The starting design was a nanobody of 117 residues, modelled against a DUF3297 family protein from Comamonas. All structures and outcomes described here came from prediction, and none was confirmed by experiment.

Target sequence: MTQPTERPALPDHLSIDPRSPHFVAAVFEHDVGIRFNGQERQDVEEYCVSEGWVKVPAGKTLDRKGRPLLMKLKGTVEAYYR

Starting nanobody: QVQLQESGGGLVQPGGSLRLSCAASGFDSNIKDMRWYRQAPGEEREFVAFIDLILGSTNYADSVKGRFTISRDNGKNTLYLQMNSLKPEDTAVYFCVAVRSISRSSWGQGTQVTVSS

Predicted starting complex, target first:
Amino acid sequence: MTQPTERPALPDHLSIDPRSPHFVAAVFEHDVGIRFNGQERQDVEEYCVSEGWVKVPAGKTLDRKGRPLLMKLKGTVEAYYR
Amino acid sequence: QVQLQESGGGLVQPGGSLRLSCAASGFDSNIKDMRWYRQAPGEEREFVAFIDLILGSTNYADSVKGRFTISRDNGKNTLYLQMNSLKPEDTAVYFCVAVRSISRSSWGQGTQVTVSS
């Protein structure tokens, strides 16, 4: 593990939204896994490891602009390539 | 499970146009956006275009902005990429992608676009 990896390092802060400054297209060429408080989640739309949160859909609730509401869950976040 | 099938690729001269289609089956409300990516030989996959399925907002890679247009039909089952003013550097396999979350996306098999004189 003394050499650079073939895949980009997973960022501390990542969003699925290409308009976000935290979108990194190269990461999405690979299978990414997210654990939150030690358990796999498959609904994470944004995370920040250092700040300790994920954003996930709040059910089917929509905001005033018709976008799915996201809720921020605070906890231990681990991102990894599968 | 969503299944995606691209079509519309082919050989075209520089300055030409192509329209790619992506037929989706198994589409559901958990899909947040759809995207086009491309991969040239020996290169990593590159983001091309995005459409948000709730509001219809779009975004494009700078290399294609003004030349490519992403759209979808009223039935929400078909995604399109209209490619105008094609250049040799647009030569790639183009993939349709349906995105549910950071850890869940579905990719089509790809369609080859070749732009050569």

Residues are numbered sequentially along each chain, without an antibody numbering scheme. In the binder's CDR3 loop, Ile102 lay among target residues including Leu14, Phe28, Ile34 and Tyr47, and formed a backbone hydrogen bond with target Val44. In CDR1, Lys32 made a salt bridge with target Glu45. CDR2 reached target Pro18, Arg19, Arg67 and Pro68, while the framework met Pro18 and Glu29.

## Leu55 to Ile

Leu55 in CDR2 rested against target Arg67. Replacing it with Ile left predicted binding about the same, and the starting design remained the reference, the best design so far. Ile55 touched target Lys65 and Gly66 instead, apparently an even trade.

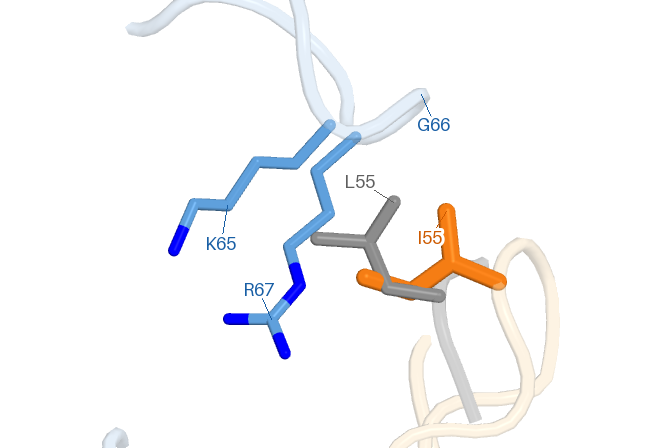
Leu55 to Ile near target Lys65, Gly66 and Arg67, with the old side chain gray, the new one orange and target residues blue. Throughout, dashed lines are the polar contacts of just the one model drawn; some don't hold up in repeat predictions, and the text doesn't count them.

## Ser101 to Arg

Arg replaced CDR3 Ser101, which touched target Asp43 and hydrogen-bonded to the backbone of Gln42. Predicted binding was far weaker. The variant could not be placed reliably, perhaps because Arg was too large for the site despite the acidic residues nearby.

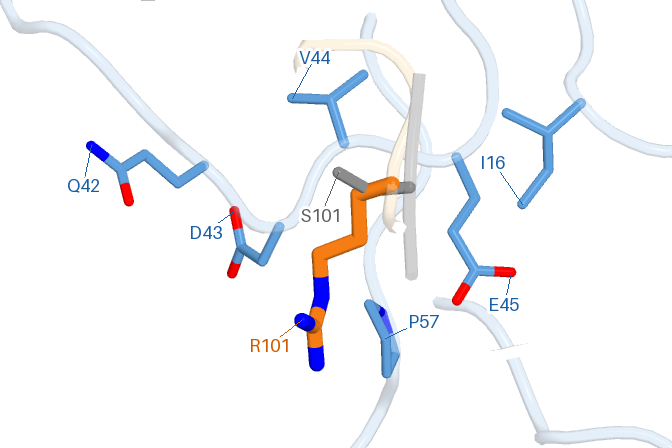
Ser101 to Arg near target Gln42, Asp43 and Glu45.

## Arg35 to Phe

Arg35 in CDR1 bonded to the backbone of target Ile16 and lay against Pro18 and Phe23. With Phe there, predicted binding hardly changed, and Arg was retained. The ring kept both packing partners but lost the hydrogen bond. New contacts elsewhere, including a salt bridge from binder Asp33 to target Arg67, may have compensated.

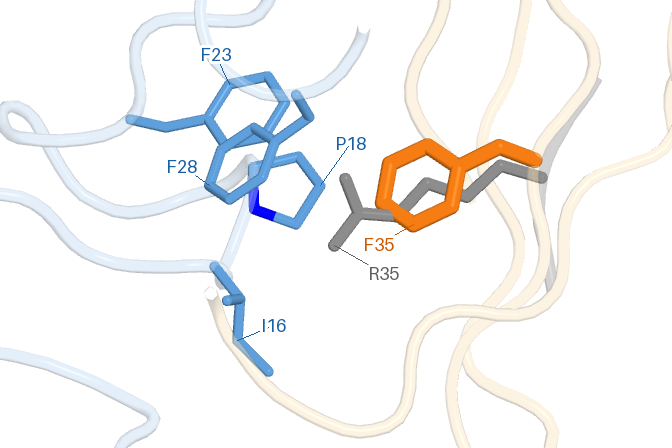
Arg35 to Phe beside target Ile16, Pro18 and Phe23.

## Ser101 to Ile

Binder Ser101, the partner of target Gln42 and Asp43, was next changed to Ile. The result was much weaker predicted binding and no dependable pose. Ile, like Arg, added bulk and removed the hydroxyl, suggesting that this site suited a small polar side chain.

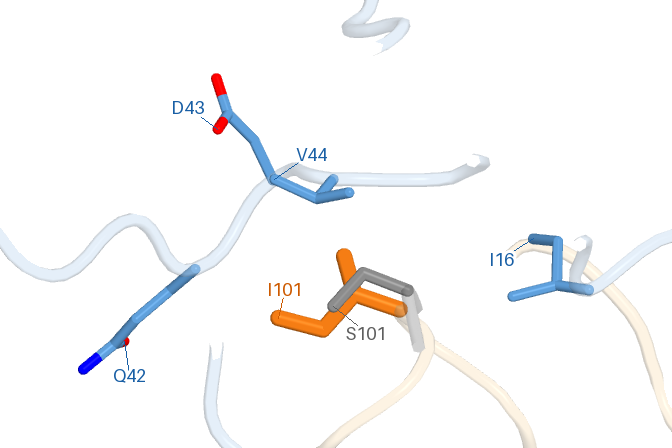
Ser101 to Ile near target Gln42, Asp43 and Val44.

## Arg35 to Ser, Phe50 to Leu, Ser103 to Asp

Binder Arg35 and Phe50 both touched target Pro18, while Ser103 only grazed the surface around target Gly33 and Gln42. Together, the three substitutions weakened predicted binding. The pose was uncertain, and although reduced packing around Pro18 was a possible cause, no substitution could be singled out.

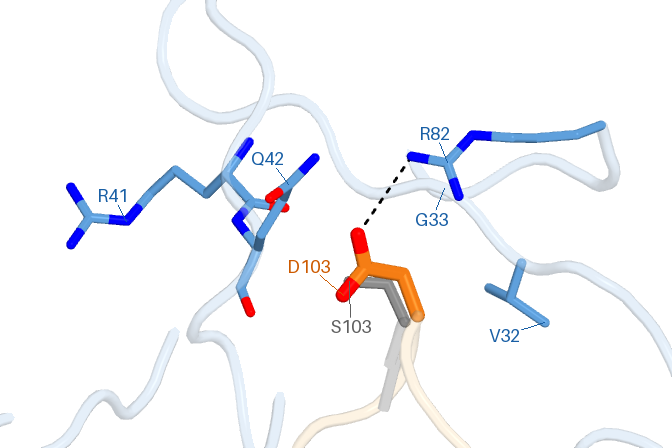
Ser103 to Asp near target Gly33, Arg41, Gln42 and Arg82.

## Arg35 to Pro, Ile54 to Pro

Prolines replaced Arg35, which bonded to target Ile16, and Ile54, which lay on target Pro68. Predicted binding was weaker. Pro54 met target Arg67, but Pro35 found no consistent partner. Proline restricts the backbone and lacks an amide hydrogen, so either substitution might have strained the binder.

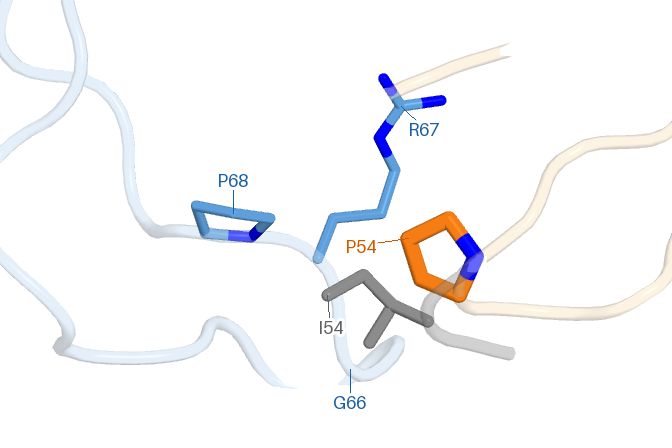
Ile54 to Pro beside target Gly66, Arg67 and Pro68.

## Arg100 to Tyr

Arg100 in CDR3 made only glancing contact with target Glu45. Tyr at this position gave stronger predicted binding, and the variant became the reference. Tyr100 was just as peripheral, so its own contacts did not explain the gain. The effect may have been indirect, since binder Phe50, Ile54 and Val99 gained contacts with target Arg19, Gly66 and Ile16, respectively.

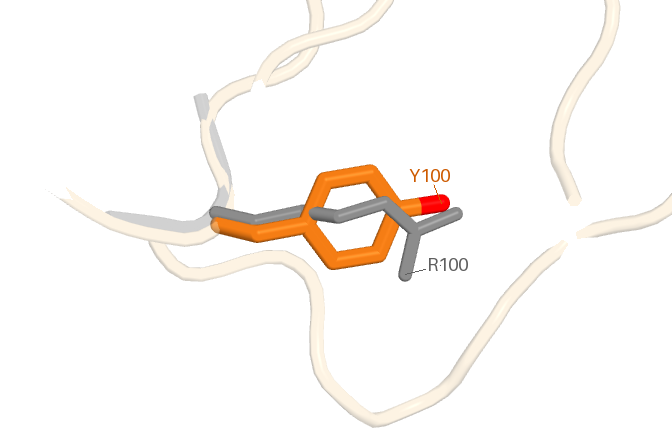
Arg100 to Tyr, with no target residue close enough to be drawn.

## Phe50 to Arg, Ser103 to Asp

Binder Phe50 now lay against target Pro18 and Arg19, and Ser103 bonded to the backbone of target Arg41. Substituting both strengthened predicted binding, and the pair was carried forward.

The pose shifted, bringing Arg50 onto target Phe23 and moving the hydrogen bond of binder Arg35 from target Ile16 to Phe28. Asp103 settled against target Gly33 and Ile34 and bonded to the backbone of Gln42, Asp43 and Val44. A carboxylate can accept hydrogen bonds from successive backbone amides, which plausibly outweighed repulsion from Asp43, although neither substitution was tested alone.

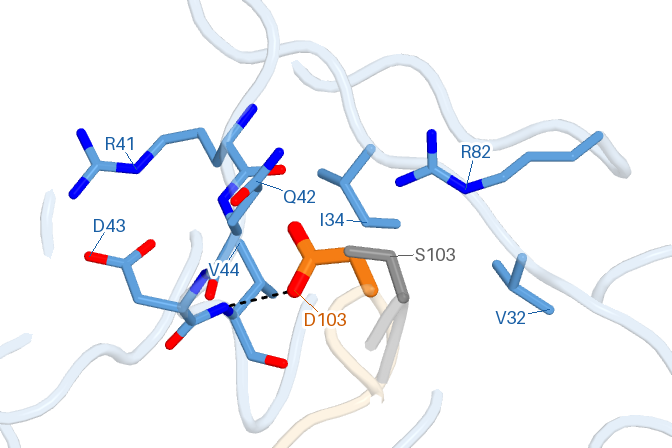
Ser103 to Asp among target Ile34, Gln42, Asp43 and Val44.

## Ser29 to Leu, Asp103 to Leu

Leucines replaced CDR1 Ser29, which scarcely reached target Leu62, and Asp103, which held the target backbone from Gln42 to Val44. Predicted binding became far weaker, and no reliable pose emerged. A leucine side chain cannot form those hydrogen bonds, making position 103 the likelier cause.

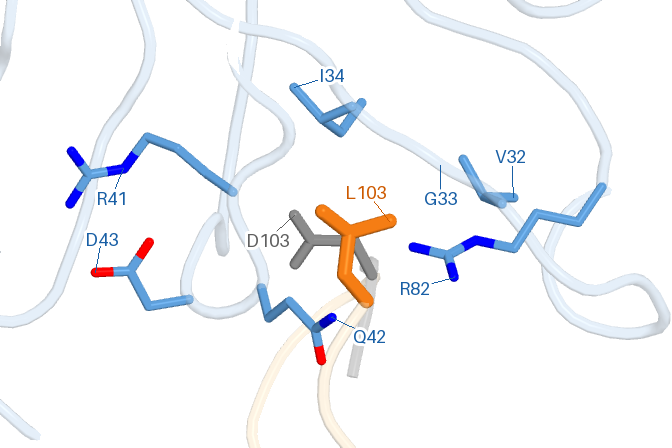
Asp103 to Leu near target Gly33, Ile34, Gln42 and Asp43.

## Asp33 to Ile, Arg35 to Tyr, Leu55 to Ser

In the reference, Asp33 brushed target Ile16, Arg35 bonded to target Phe28, and Leu55 covered target Pro18 and Arg19. This variant had weaker predicted binding and was set aside. Ile33 reached target Phe23 and Phe28, but Tyr35 made only marginal contact and Ser55 had no lasting partner. Those losses may have outweighed the new packing.

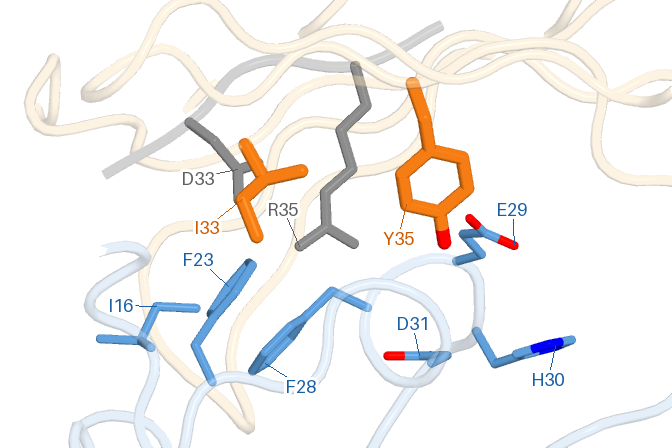
Arg35 to Tyr and Asp33 to Ile near target Phe23, Phe28 and Glu29.

## Asp33 to Ile

Binder Asp33, at the edge of target Ile16, was then changed to Ile alone. Predicted binding was stronger, making this the new reference. Ile33 packed against target Ile16, Phe23 and Phe28, a nonpolar patch that probably suited it better than a carboxylate, and binder Arg35 gained a salt bridge with target Asp31. The preceding loss therefore traced to Tyr35, Ser55 or both.

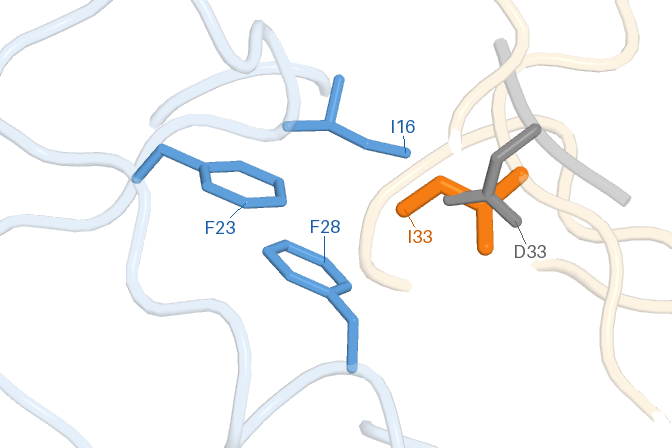
Asp33 to Ile beside target Ile16, Phe23 and Phe28.

## Arg50 to Phe, Val99 to Thr, Asp103 to Ser

Binder Arg50 lay on target Phe28, Val99 skimmed target Ile16, and Asp103 bonded to the target backbone around Asp43. The three substitutions made little difference to predicted binding and were not kept. Phe50 touched target Ala25 and Phe28, while Ser103 bonded to the backbone of target Arg41. Either Ser was an adequate alternative to Asp, or gains and losses cancelled.

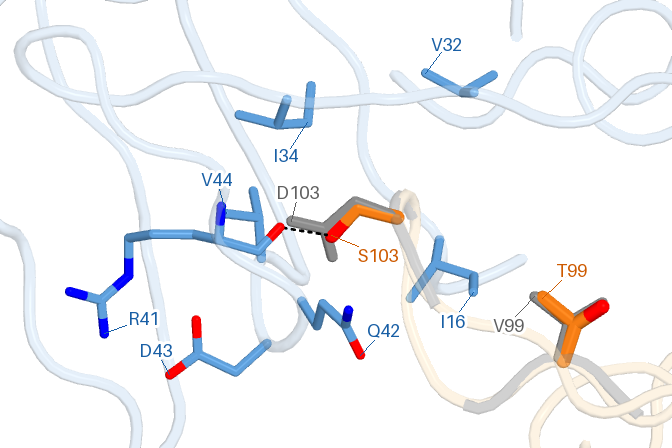
Asp103 to Ser and Val99 to Thr near target Ile16, Arg41 and Gln42.

## Ile102 to Ser, Arg104 to Gly, Ser105 to Ala

Within CDR3, Ile102 filled the target's hydrophobic pocket around Leu14, Ile34 and Tyr47, Arg104 touched target Gln42, and Ser105 bonded to target Asp31. Shortening all three left predicted binding much weaker, with no trustworthy pose. Emptying the pocket was the most plausible cause, though Gly104 may also have loosened the loop.

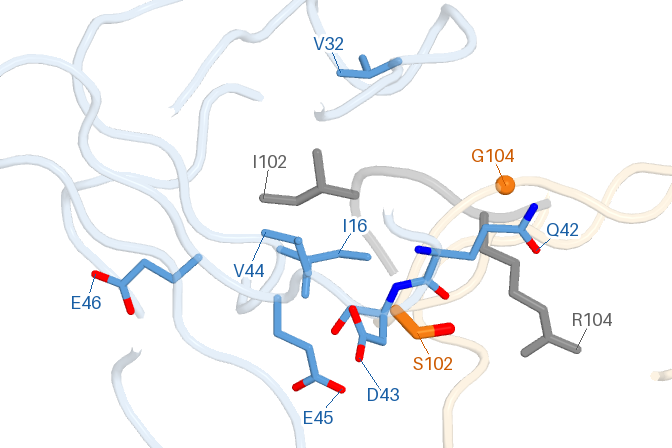
Ile102 to Ser and Arg104 to Gly, overlaid on the reference pose, near target Val32, Gln42 and Val44.

## Leu55 to Asp, Asp103 to Tyr

Binder Leu55 contacted target Pro18 and Arg19, and Asp103 sat between target Ile34 and the segment from Gln42 to Val44. Far weaker predicted binding followed their replacement, and the new contacts could not be established. Tyr, like Leu earlier, may have been too bulky at position 103, but lost nonpolar packing at position 55 could also have contributed.

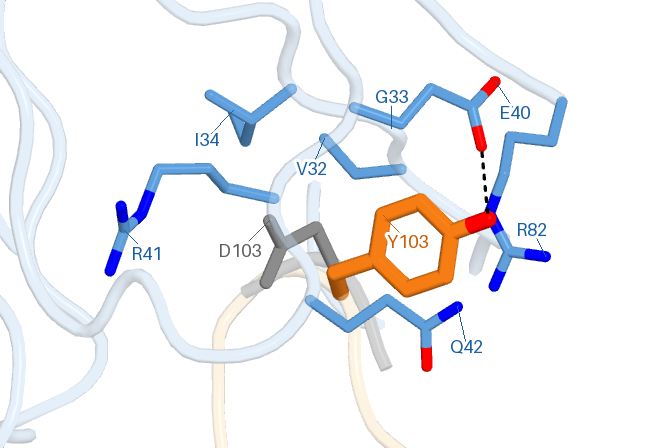
Asp103 to Tyr near target Gly33, Ile34, Gln42 and Arg82.

## Arg50 to Phe, Asp52 to Glu, Leu53 to Val

In CDR2, Arg50 touched target Phe28, Asp52 touched target Pro18, and Leu53 had no regular partner. Predicted binding grew stronger, and all three substitutions entered the reference. Phe50 spread across target Ala25, Phe28 and Glu29, Glu52 stayed on Pro18, and Val53 still lacked a partner. Broader packing on this helical surface may have helped, but Phe50 had also appeared in a neutral variant, so the credit belonged to the combination.

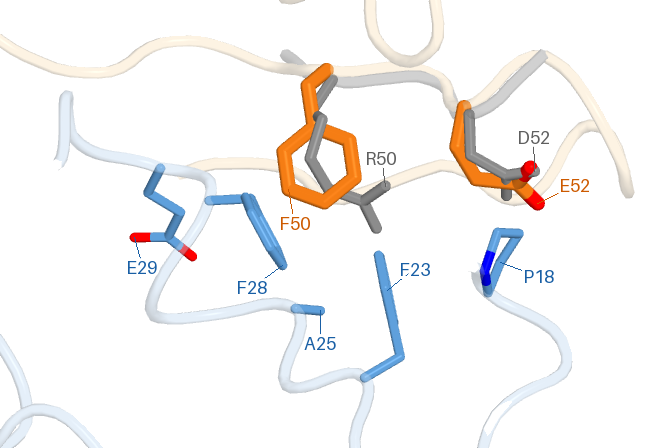
Arg50 to Phe and Asp52 to Glu near target Pro18, Ala25, Phe28 and Glu29.

## Ser101 to Gly, Ile102 to Leu, Ser105 to Thr

Binder Ser101 lay against target Asp43, Ile102 occupied the pocket, and Ser105 bonded to target Asp31. With all three changed, predicted binding was far weaker. Leu102 still sat in the pocket, but Gly101 and Thr105 hardly reached the target, and binder Asp103 exchanged its bonds to target Gln42 and Asp43 for others to Ile34 and Arg82. The loop appeared to need a precise fit that even modest changes could disturb.

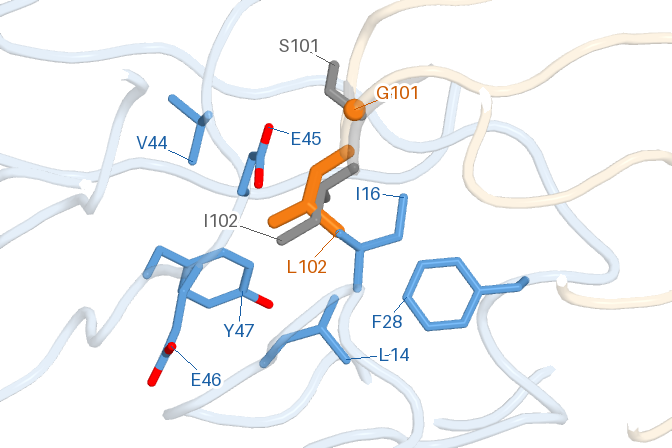
Ile102 to Leu and Ser101 to Gly among target Leu14, Phe28, Val44 and Tyr47.

## Lys32 to Met, Arg35 to Thr

Binder Lys32 and Arg35 formed salt bridges with target Glu45 and Asp31, respectively. Removing both charges left predicted binding essentially unchanged, and the reference stood. Met32 touched target Ile16 and Arg67, while Thr35 made no persistent contact. The salt bridges may have contributed little, as is common when water competes for the charges.

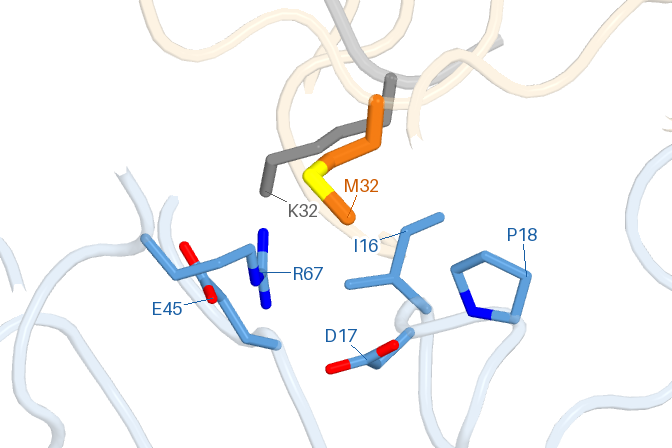
Lys32 to Met near target Ile16, Glu45 and Arg67.

## Phe50 to Leu

Leu replaced binder Phe50, which spanned target Ala25, Phe28 and Glu29. Predicted binding was similar, so Phe stayed. Leu50 touched only Glu29, and binder Arg35 regained a bond to the backbone of target His30. An aromatic ring thus seemed dispensable here.

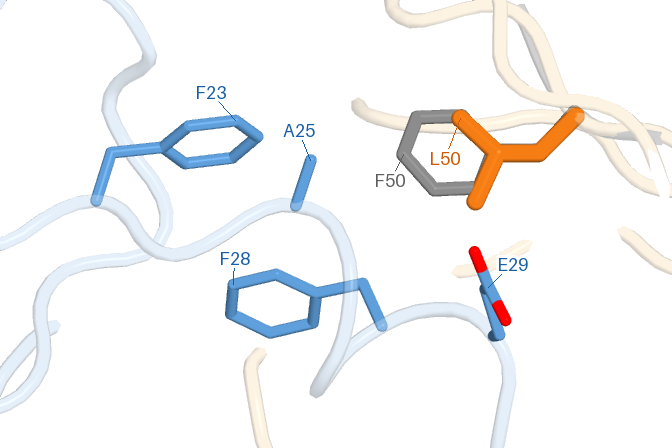
Phe50 to Leu beside target Ala25, Phe28 and Glu29.

## Arg104 to Ser

Binder Arg104 lay along target Gln42 and bonded to its backbone. Ser produced no appreciable change in predicted binding and was not adopted. It kept the packing without the hydrogen bond, suggesting that neither that bond nor the charge mattered much.

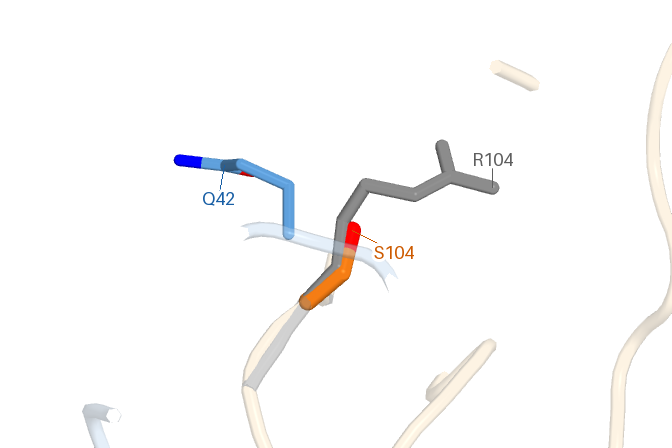
Arg104 to Ser beside target Gln42.

## The final design and the target's preferences

The best design overall carried Asp33 to Ile, Asp52 to Glu, Leu53 to Val, Arg100 to Tyr and Ser103 to Asp, with position 50 restored to Phe. Its predicted binding was far stronger than that of the starting design, and its interface was modelled with confidence.

Final nanobody: QVQLQESGGGLVQPGGSLRLSCAASGFDSNIKIMRWYRQAPGEEREFVAFIEVILGSTNYADSVKGRFTISRDNGKNTLYLQMNSLKPEDTAVYFCVAVYSIDRSSWGQGTQVTVSS

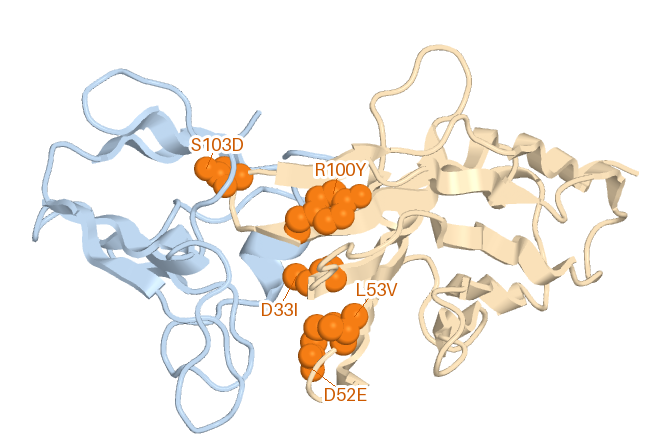
The final complex, with the target pale blue, the binder pale orange and side chains that differ from the start as orange spheres.

The predictions favored a closely fitted CDR3, with a small Ser at 101, Ile102 in the target's hydrophobic pocket, and a compact hydrogen-bonding residue at 103, Asp or possibly Ser, against the target backbone. They also favored nonpolar Ile33 on target Phe23 and Phe28 and, for less evident reasons, Tyr100. Binder Glu52, Ile54 and Leu55 covered the target's Pro18 and Arg19 loop, and both variants with a polar residue at 55 fared worse, though each carried other substitutions.

Binder positions 32, 35, 50 and 104 tolerated at least some changes despite their visible contacts. The predictions argued most directly against bulk at 101 and, from combined substitutions only, against large side chains at 103, prolines at 35 and 54, and reshaping the loop around Ile102.